Student: The target is a helix-turn-helix transcriptional regulator from Spiroplasma, possibly just one domain: MINIINREFENKDLQRKDFLVAFGRRMKQLRHQKGKKFSQEKLSEVSGLHRNYISDAERGTRNVSLVAIFKIIHGLDVTIAEFFAEGFE

The starting binder is a nanobody: QVQLQESGGGLVQPGGSLRLSCAASGSISNFLLVGWYRQVPGKERELVATIIKGSGTIFADSARGRFTISRGNAKNTVYLQMNNLKPEDTAVYYCWSFEGRGSGGDTWGQGTQVTVSS

Here is the predicted structure of the unmutated complex.
């Protein structure tokens, strides 16, 4: 799992862009599954990342760091395996 | 909030080695992320290495293969072993942690200067 993440981040341009879009889509999906009150601002609070970072990440327009990925996954209260399971392409 | 204090920085010749130590005021063994950033003047801090709770480690490309990160026997200590140092490794090195729960967040040490120069 972690080696796949590292590999995707070392791959540049097209593969990284596809990963960033898929990552943003999955984080938005999981955030919505936590309920209407679990906003981007709430995820910002629990992940320690600025809300603009969260917004950009969900849109796939920010080159998220590996540290940020783990902060987001932790903030969504899921395991790495759960995050990268269903719906991640 | 724990407090982090770095030590072990200094002047070293290219190809040399240094071991940085980070002492926390309390246990950091349960933190999600514990590691090291560095900063060259005029640039943003960049990750060097971090331990991920329950998982492995992350290294910056520039550090992979030359640096190792480890915990001390005490639950409040983290080390960065830096080998085959290059002039581009010159920076202020910060111990850093992210607890990942409660009121915890990013915590930074004061920094220790590493200078690699002939």
């Amino acid at each position: 799992m972690i080696n796949i993440i590292n590999r995707e981040f070392e791959n540049k341009d097209l593969q990284r862009k596809d990963f960033l879009v898929a990552f943003g889509r999955r984080m938005k999906q999981l955030r919505h599954q936590k309920g209407k009150k679990f906003s981007q601002e709430k995820l910002s609070e629990v992940s320690g990342l600025h809300r603009n970072y969260i917004s950009d990440a969900e849109r796939g327009t920010r080159n998220v760091s590996l540290v940020a990925i783990f902060k987001i996954i932790h903030g969504l209260d899921v395991t790495i395996a759960e995050f990268f399971a269903e719906g991640f392409e | 909030q724990v407090q982090l204090q770095e030590s072990g920085g200094g002047l070293v010749q290219p190809g040399g080695s240094l071991r940085l130590s980070c002492a926390a005021s309390g246990s950091i063994s349960n933190f999600l992320l514990v590691g090291w950033y560095r900063q060259v003047p005029g640039k943003e801090r960049e990750l060097v290495a971090t331990i991920i709770k329950g998982s492995g480690t992350i290294f910056a490309d520039s550090a992979r293969g030359r640096f190792t990160i480890s915990r001390g026997n005490a639950k409040n200590t983290v080390y960065l072993q830096m080998n085959n140092l290059k002039p581009e490794d010159t920076a202020v090195y910060y111990c850093w942690s992210f607890e990942g729960r409660g009121s915890g967040g990013d915590t930074w040490g004061q920094g220790t200067q590493v200078t690699v120069s002939s």

How does it sit?

Tutor: Numbering each chain sequentially, the binder's L32 and L33 in CDR1 rest against target H74 and K71. In CDR2, I52 meets target I2 and F70, while I58 meets L66 and F70. Framework L47 and CDR3's W96 cover target V67. Also in CDR3, F98 lies against target S47 and K71, G100's backbone hydrogen-bonds to H74, and D106 forms a salt bridge with K71. Framework R64 pairs with target E10, which also has the binder's like-charged D61 nearby. All structures and binding effects here come from computer prediction, not laboratory measurement.

Student: What happens with T to M at position 50, I to D at 58 and G to L at 100?

Tutor: The variant is predicted to bind worse, so the start remains the current lead. Previously T50 grazed target V67, I58 covered L66 and F70, and G100 bonded to H74. Now no reliable pose emerges. Placing a charge against hydrophobic residues is a plausible cost, but the three edits cannot be separated.

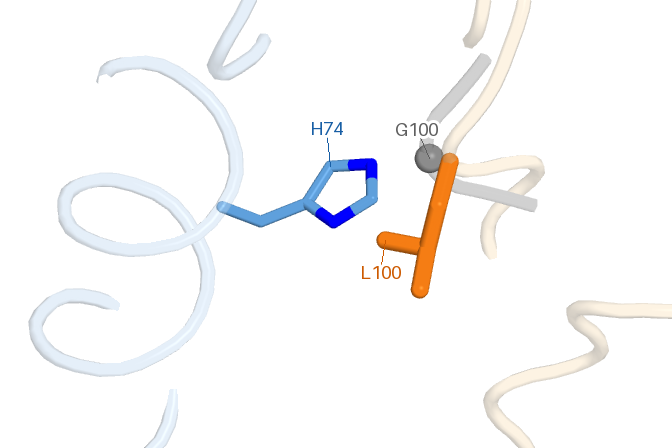
G to L at position 100 near target H74, with the old side chain gray, the new one orange and target residues blue. Dashes in these pictures mark polar contacts in a single prediction; the text counts only contacts that most of the models share.

Student: And I to V at position 52?

Tutor: That is predicted to be advantageous, and it becomes the current lead. Isoleucine touched target I2 and F70; valine, one carbon smaller, keeps F70. It may fit more comfortably, though the contacts alone don't explain the gain.

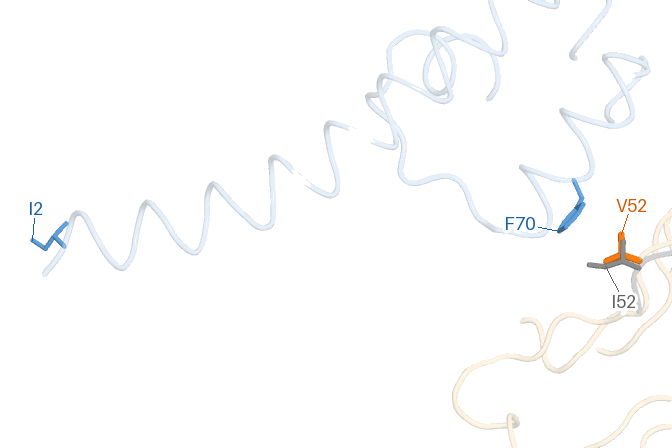
I to V at position 52, with target I2 and F70.

Student: How about V to Y at position 52, W to F at 96 and F to D at 98?

Tutor: The modelled interaction gets much weaker, and all three are dropped. V52 lay against target F70, W96 against V67, and F98 against S47, G48 and K71. The variant cannot be placed with confidence. Added bulk, a smaller ring or a lost ring could each contribute.

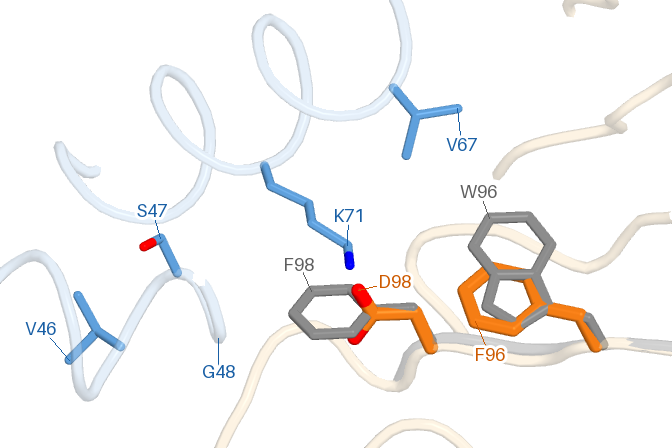
F to D at position 98 and W to F at 96, with target S47, V67 and K71.

Student: What does I to V at position 58 do?

Tutor: It is predicted to be tolerated, with essentially no change, so I58 stays. Valine keeps target L66 and F70 and adds I2. Elsewhere, binder L33 gains F70, and V52 and S55 gain I2, while F98 loses S47. The packing shifts without a net benefit.

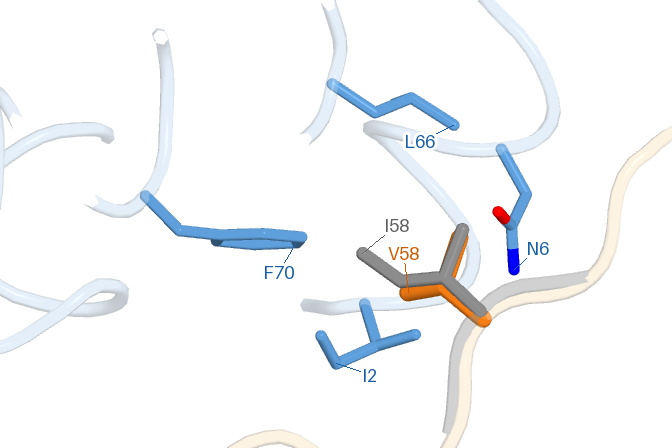
I to V at position 58, with target I2, L66 and F70.

Student: And I to L at position 58?

Tutor: Leucine is predicted to bind worse and is not kept. Isoleucine's packing against target L66 and F70 gives way to an uncertain pose. Isoleucine and valine both branch next to the backbone, whereas leucine branches farther out, so shape probably matters alongside hydrophobicity.

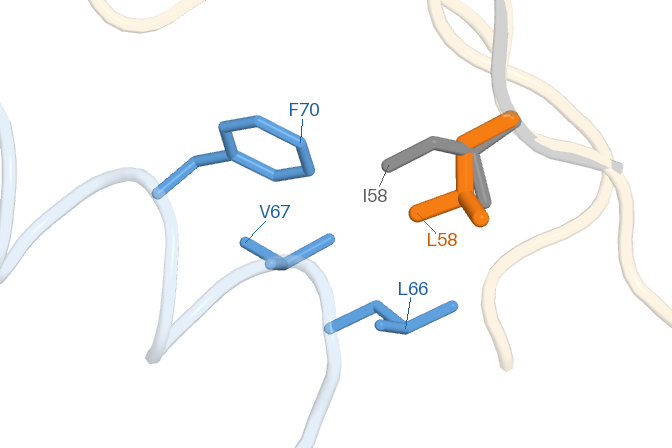
I to L at position 58, with target L66, V67 and F70.

Student: What about V to T at position 52?

Tutor: This is predicted to be very damaging, so valine stays. Its contact with target F70 has no dependable counterpart in the variant. Threonine has nearly the same shape but replaces a methyl with a hydroxyl, suggesting that this spot needs a nonpolar surface.

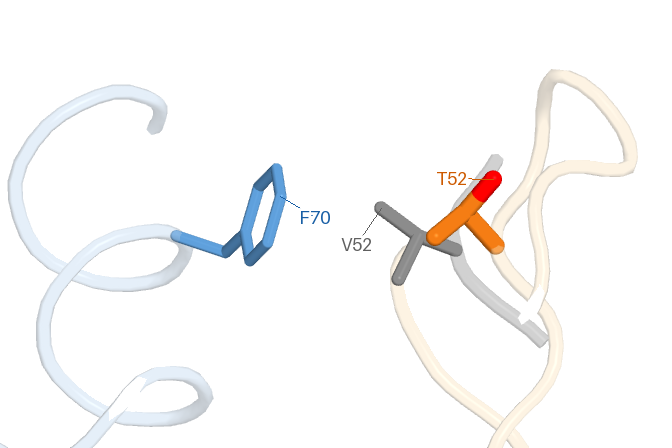
V to T at position 52, with target F70.

Student: In CDR1, how does L to Y at position 32 fare?

Tutor: The modelled interaction gets much stronger, and Y32 joins V52 in the current lead. Leucine touched only target H74. Tyrosine lies against both H74 and F70 and hydrogen-bonds to F70's backbone. Its ring and longer reach seem to outweigh two lost contacts: binder L33 with target K71, and binder I58 with target L66.

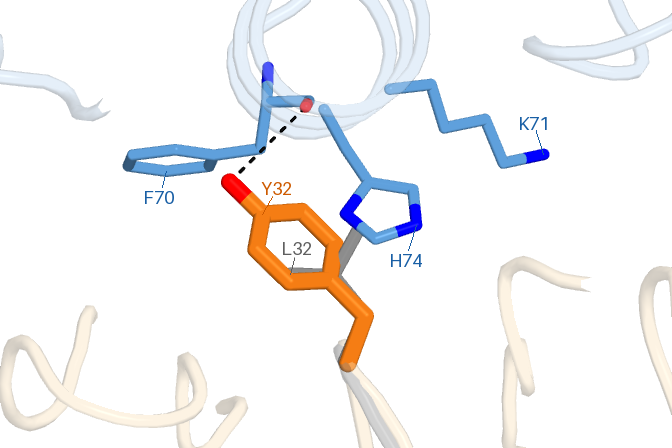
L to Y at position 32, with target F70, K71 and H74.

Student: And Y to R at position 32?

Tutor: Arginine is predicted to bind far worse, so tyrosine remains. The packing on target F70 and H74 and the backbone bond give way to no credible pose. A flexible, positive side chain may be a poor substitute for a ring, especially near target K71.

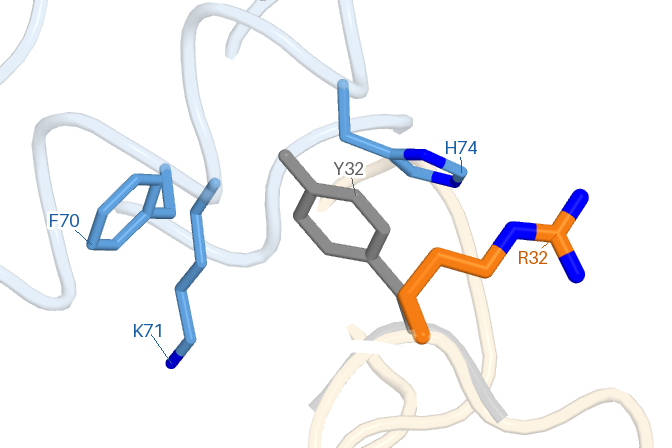
Y to R at position 32, with target F70, K71 and H74.

Student: What comes of Y to W at position 32, S to K at 55 and D to V at 106?

Tutor: Together they are predicted to be highly damaging and are discarded. In the current lead, Y32 engages target F70 and H74, S55 touches I2, and D106 pairs with K71. The variant's placement is unresolved. Valine cannot form that salt bridge, but the other edits may cost as much.

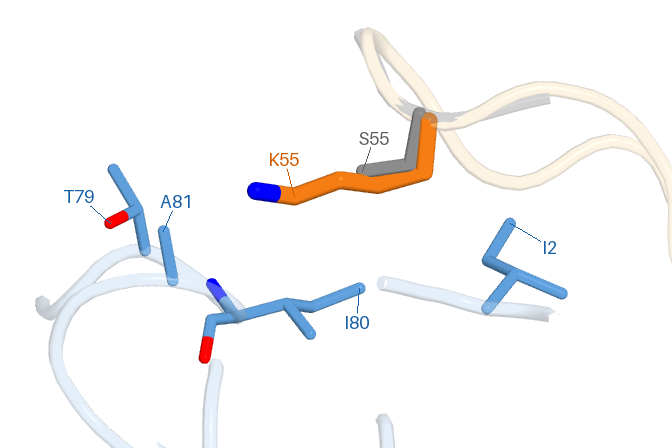
S to K at position 55, with target I2 and I80.

Student: What about T to W at position 57, in CDR2?

Tutor: The modelled interaction becomes far weaker, and T57 stays. Threonine only brushed target I2, yet tryptophan leaves no trustworthy pose. So slight a contact explains little; the large double ring might crowd the interface edge or disturb the loop.

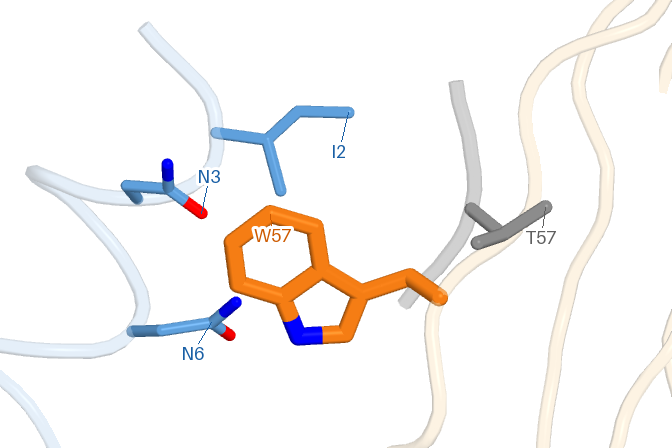
T to W at position 57, with target I2, N3 and N6.

Student: And V to F at position 52?

Tutor: It is predicted to bind much worse and is set aside. Valine nestles against target I2 and F70 in the current lead, while phenylalanine yields no convincing arrangement. Given the isoleucine and threonine results, this site appears to want something both small and nonpolar.

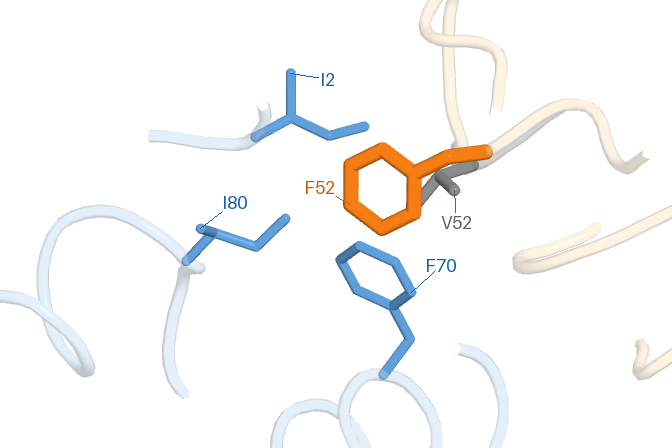
V to F at position 52, with target I2, F70 and I80.

Student: How do Y to L at position 32, W to M at 96 and G to Y at 100 fare?

Tutor: The set is predicted to be severely damaging, leaving the current lead unchanged. Y32 engaged target F70 and H74, W96 covered V67, and G100 bonded to H74; afterward the pose is uncertain. Returning to leucine undoes an earlier gain, but the other edits' shares are unknown.

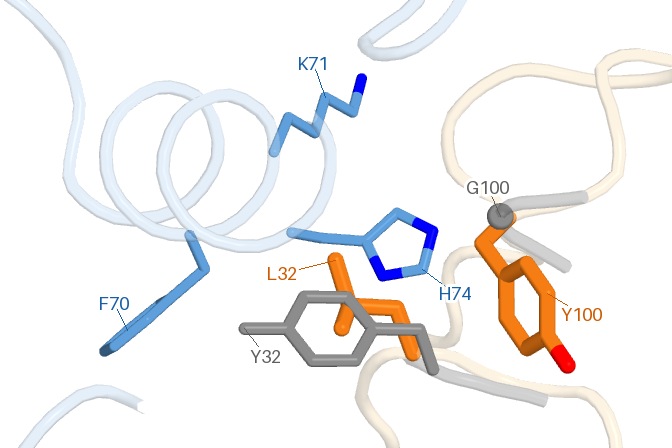
Y to L at position 32 and G to Y at 100, with target F70, K71 and H74.

Student: What does I to D at position 58 do alone?

Tutor: Aspartate is predicted to bind far worse, so I58 is retained. Isoleucine sits against target I2 and F70 at this stage, and the variant has no reliable pose. Burying a carboxylate there would probably strip away its water without supplying a polar partner.

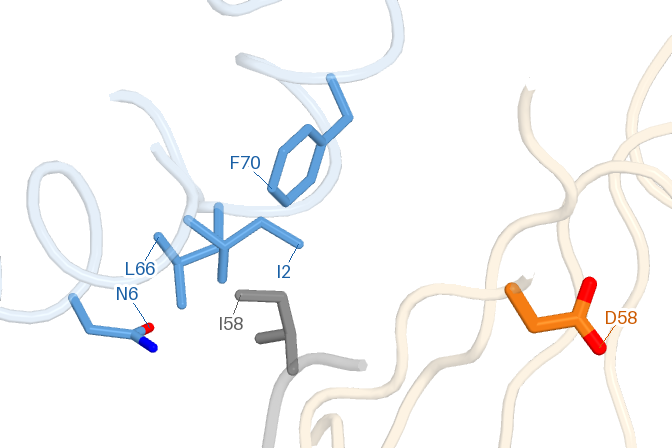
I to D at position 58, with target I2, L66 and F70.

Student: In CDR3, what about F to W at position 98?

Tutor: It is predicted to bind better and enters the current lead. Tryptophan keeps phenylalanine's contacts with target S47 and K71 and also reaches H74, so the broader ring probably helps. Binder Y32 loses its bond to the target's F70 backbone, which suggests that bond is dispensable.

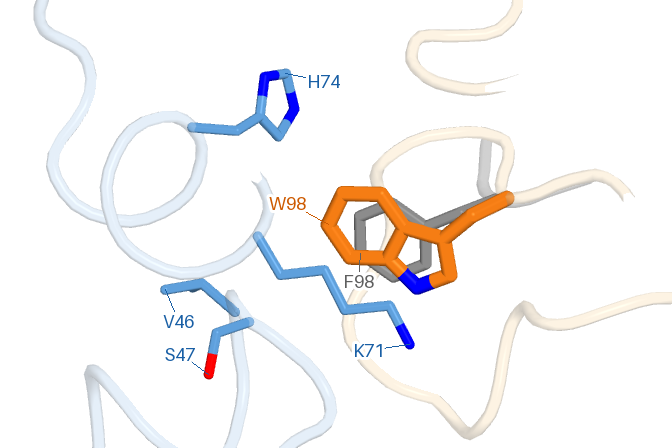
F to W at position 98, with target S47, K71 and H74.

Student: And Y to G at position 32, S to N at 55 and G to S at 102?

Tutor: The modelled interaction gets far weaker, and none is kept. Y32 covered target F70 and H74, S55 touched I2, and G102 skimmed E45, V46 and G48. No clear pose replaces this. Losing the tyrosine ring is a likely contributor, though it isn't isolated here.

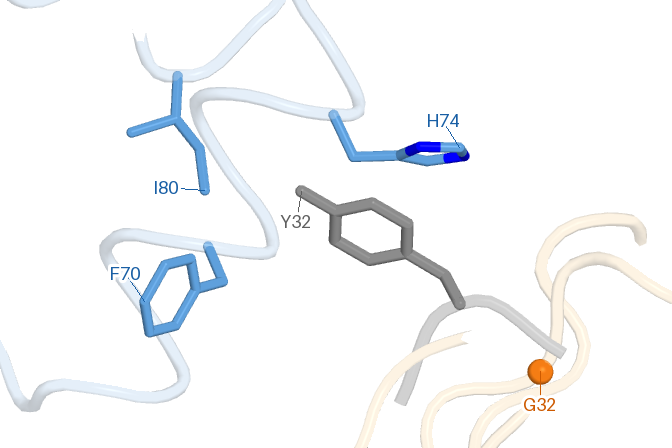
Y to G at position 32, with target F70 and H74.

Student: What happens with T to H at position 57?

Tutor: It is predicted to be tolerated, scarcely changing anything, so T57 remains. Threonine grazed target I2 and N6; histidine makes no consistent target contact. This position apparently contributes little directly and accepts a small ring, though not tryptophan's bulk.

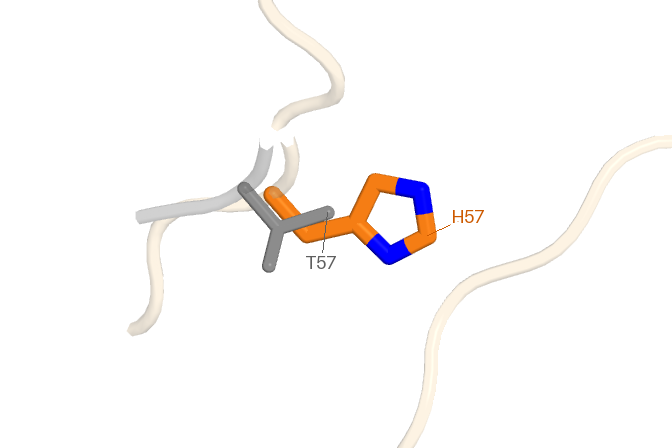
T to H at position 57, with no target residue close enough to draw.

Student: What about G to D at position 54, S to F at 55 and R to K at 101?

Tutor: The combination is predicted to be advantageous, and all three carry forward. Serine at 55 touched only target I2, whereas phenylalanine spreads across M1, I2, F70 and I80. Position 54 has no lasting target contact before or after, and K101 gives up arginine's faint touch on V46. The added hydrophobic packing is a plausible explanation, but no trial tests F55 alone.

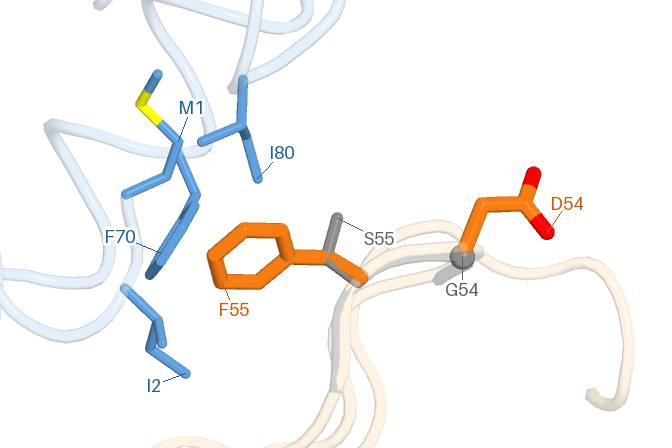
S to F at position 55 and G to D at 54, with target M1, I2, F70 and I80.

Student: Which design is best overall?

Tutor: That one, carrying Y32, V52, D54, F55, W98 and K101. It has a confidently modelled interface and is predicted to bind far better than the start: QVQLQESGGGLVQPGGSLRLSCAASGSISNFYLVGWYRQVPGKERELVATIVKDFGTIFADSARGRFTISRGNAKNTVYLQMNNLKPEDTAVYYCWSWEGKGSGGDTWGQGTQVTVSS

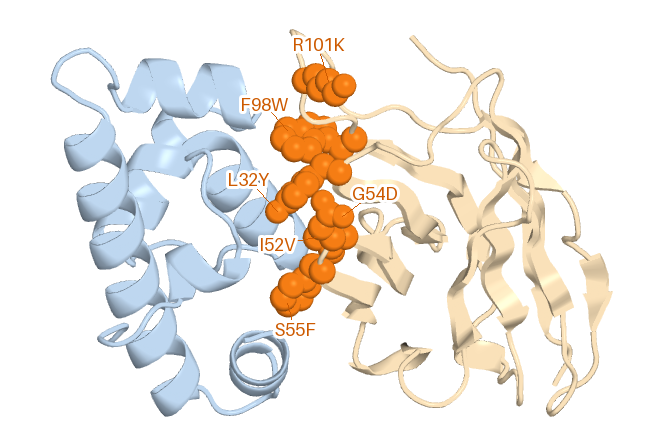
The final complex, with the target pale blue, the binder pale orange and side chains differing from the start as orange spheres.

Student: So what does this target want from a binder?

Tutor: The predictions favor nonpolar packing around target F70, supplied by binder Y32, L33, V52, F55 and I58. They favor tyrosine at 32, small nonpolar valine at 52, isoleucine or valine at 58, and tryptophan at 98 spanning target S47, K71 and H74. Phenylalanine at 55 looks useful, though its individual benefit is unproven.

The best design also retains binder L47 and W96 against target V67, G100's backbone bond to H74, and D106's salt bridge with K71, none tested by a single edit. The predictions argue against arginine at 32, threonine or phenylalanine at 52, tryptophan at 57, and leucine or aspartate at 58.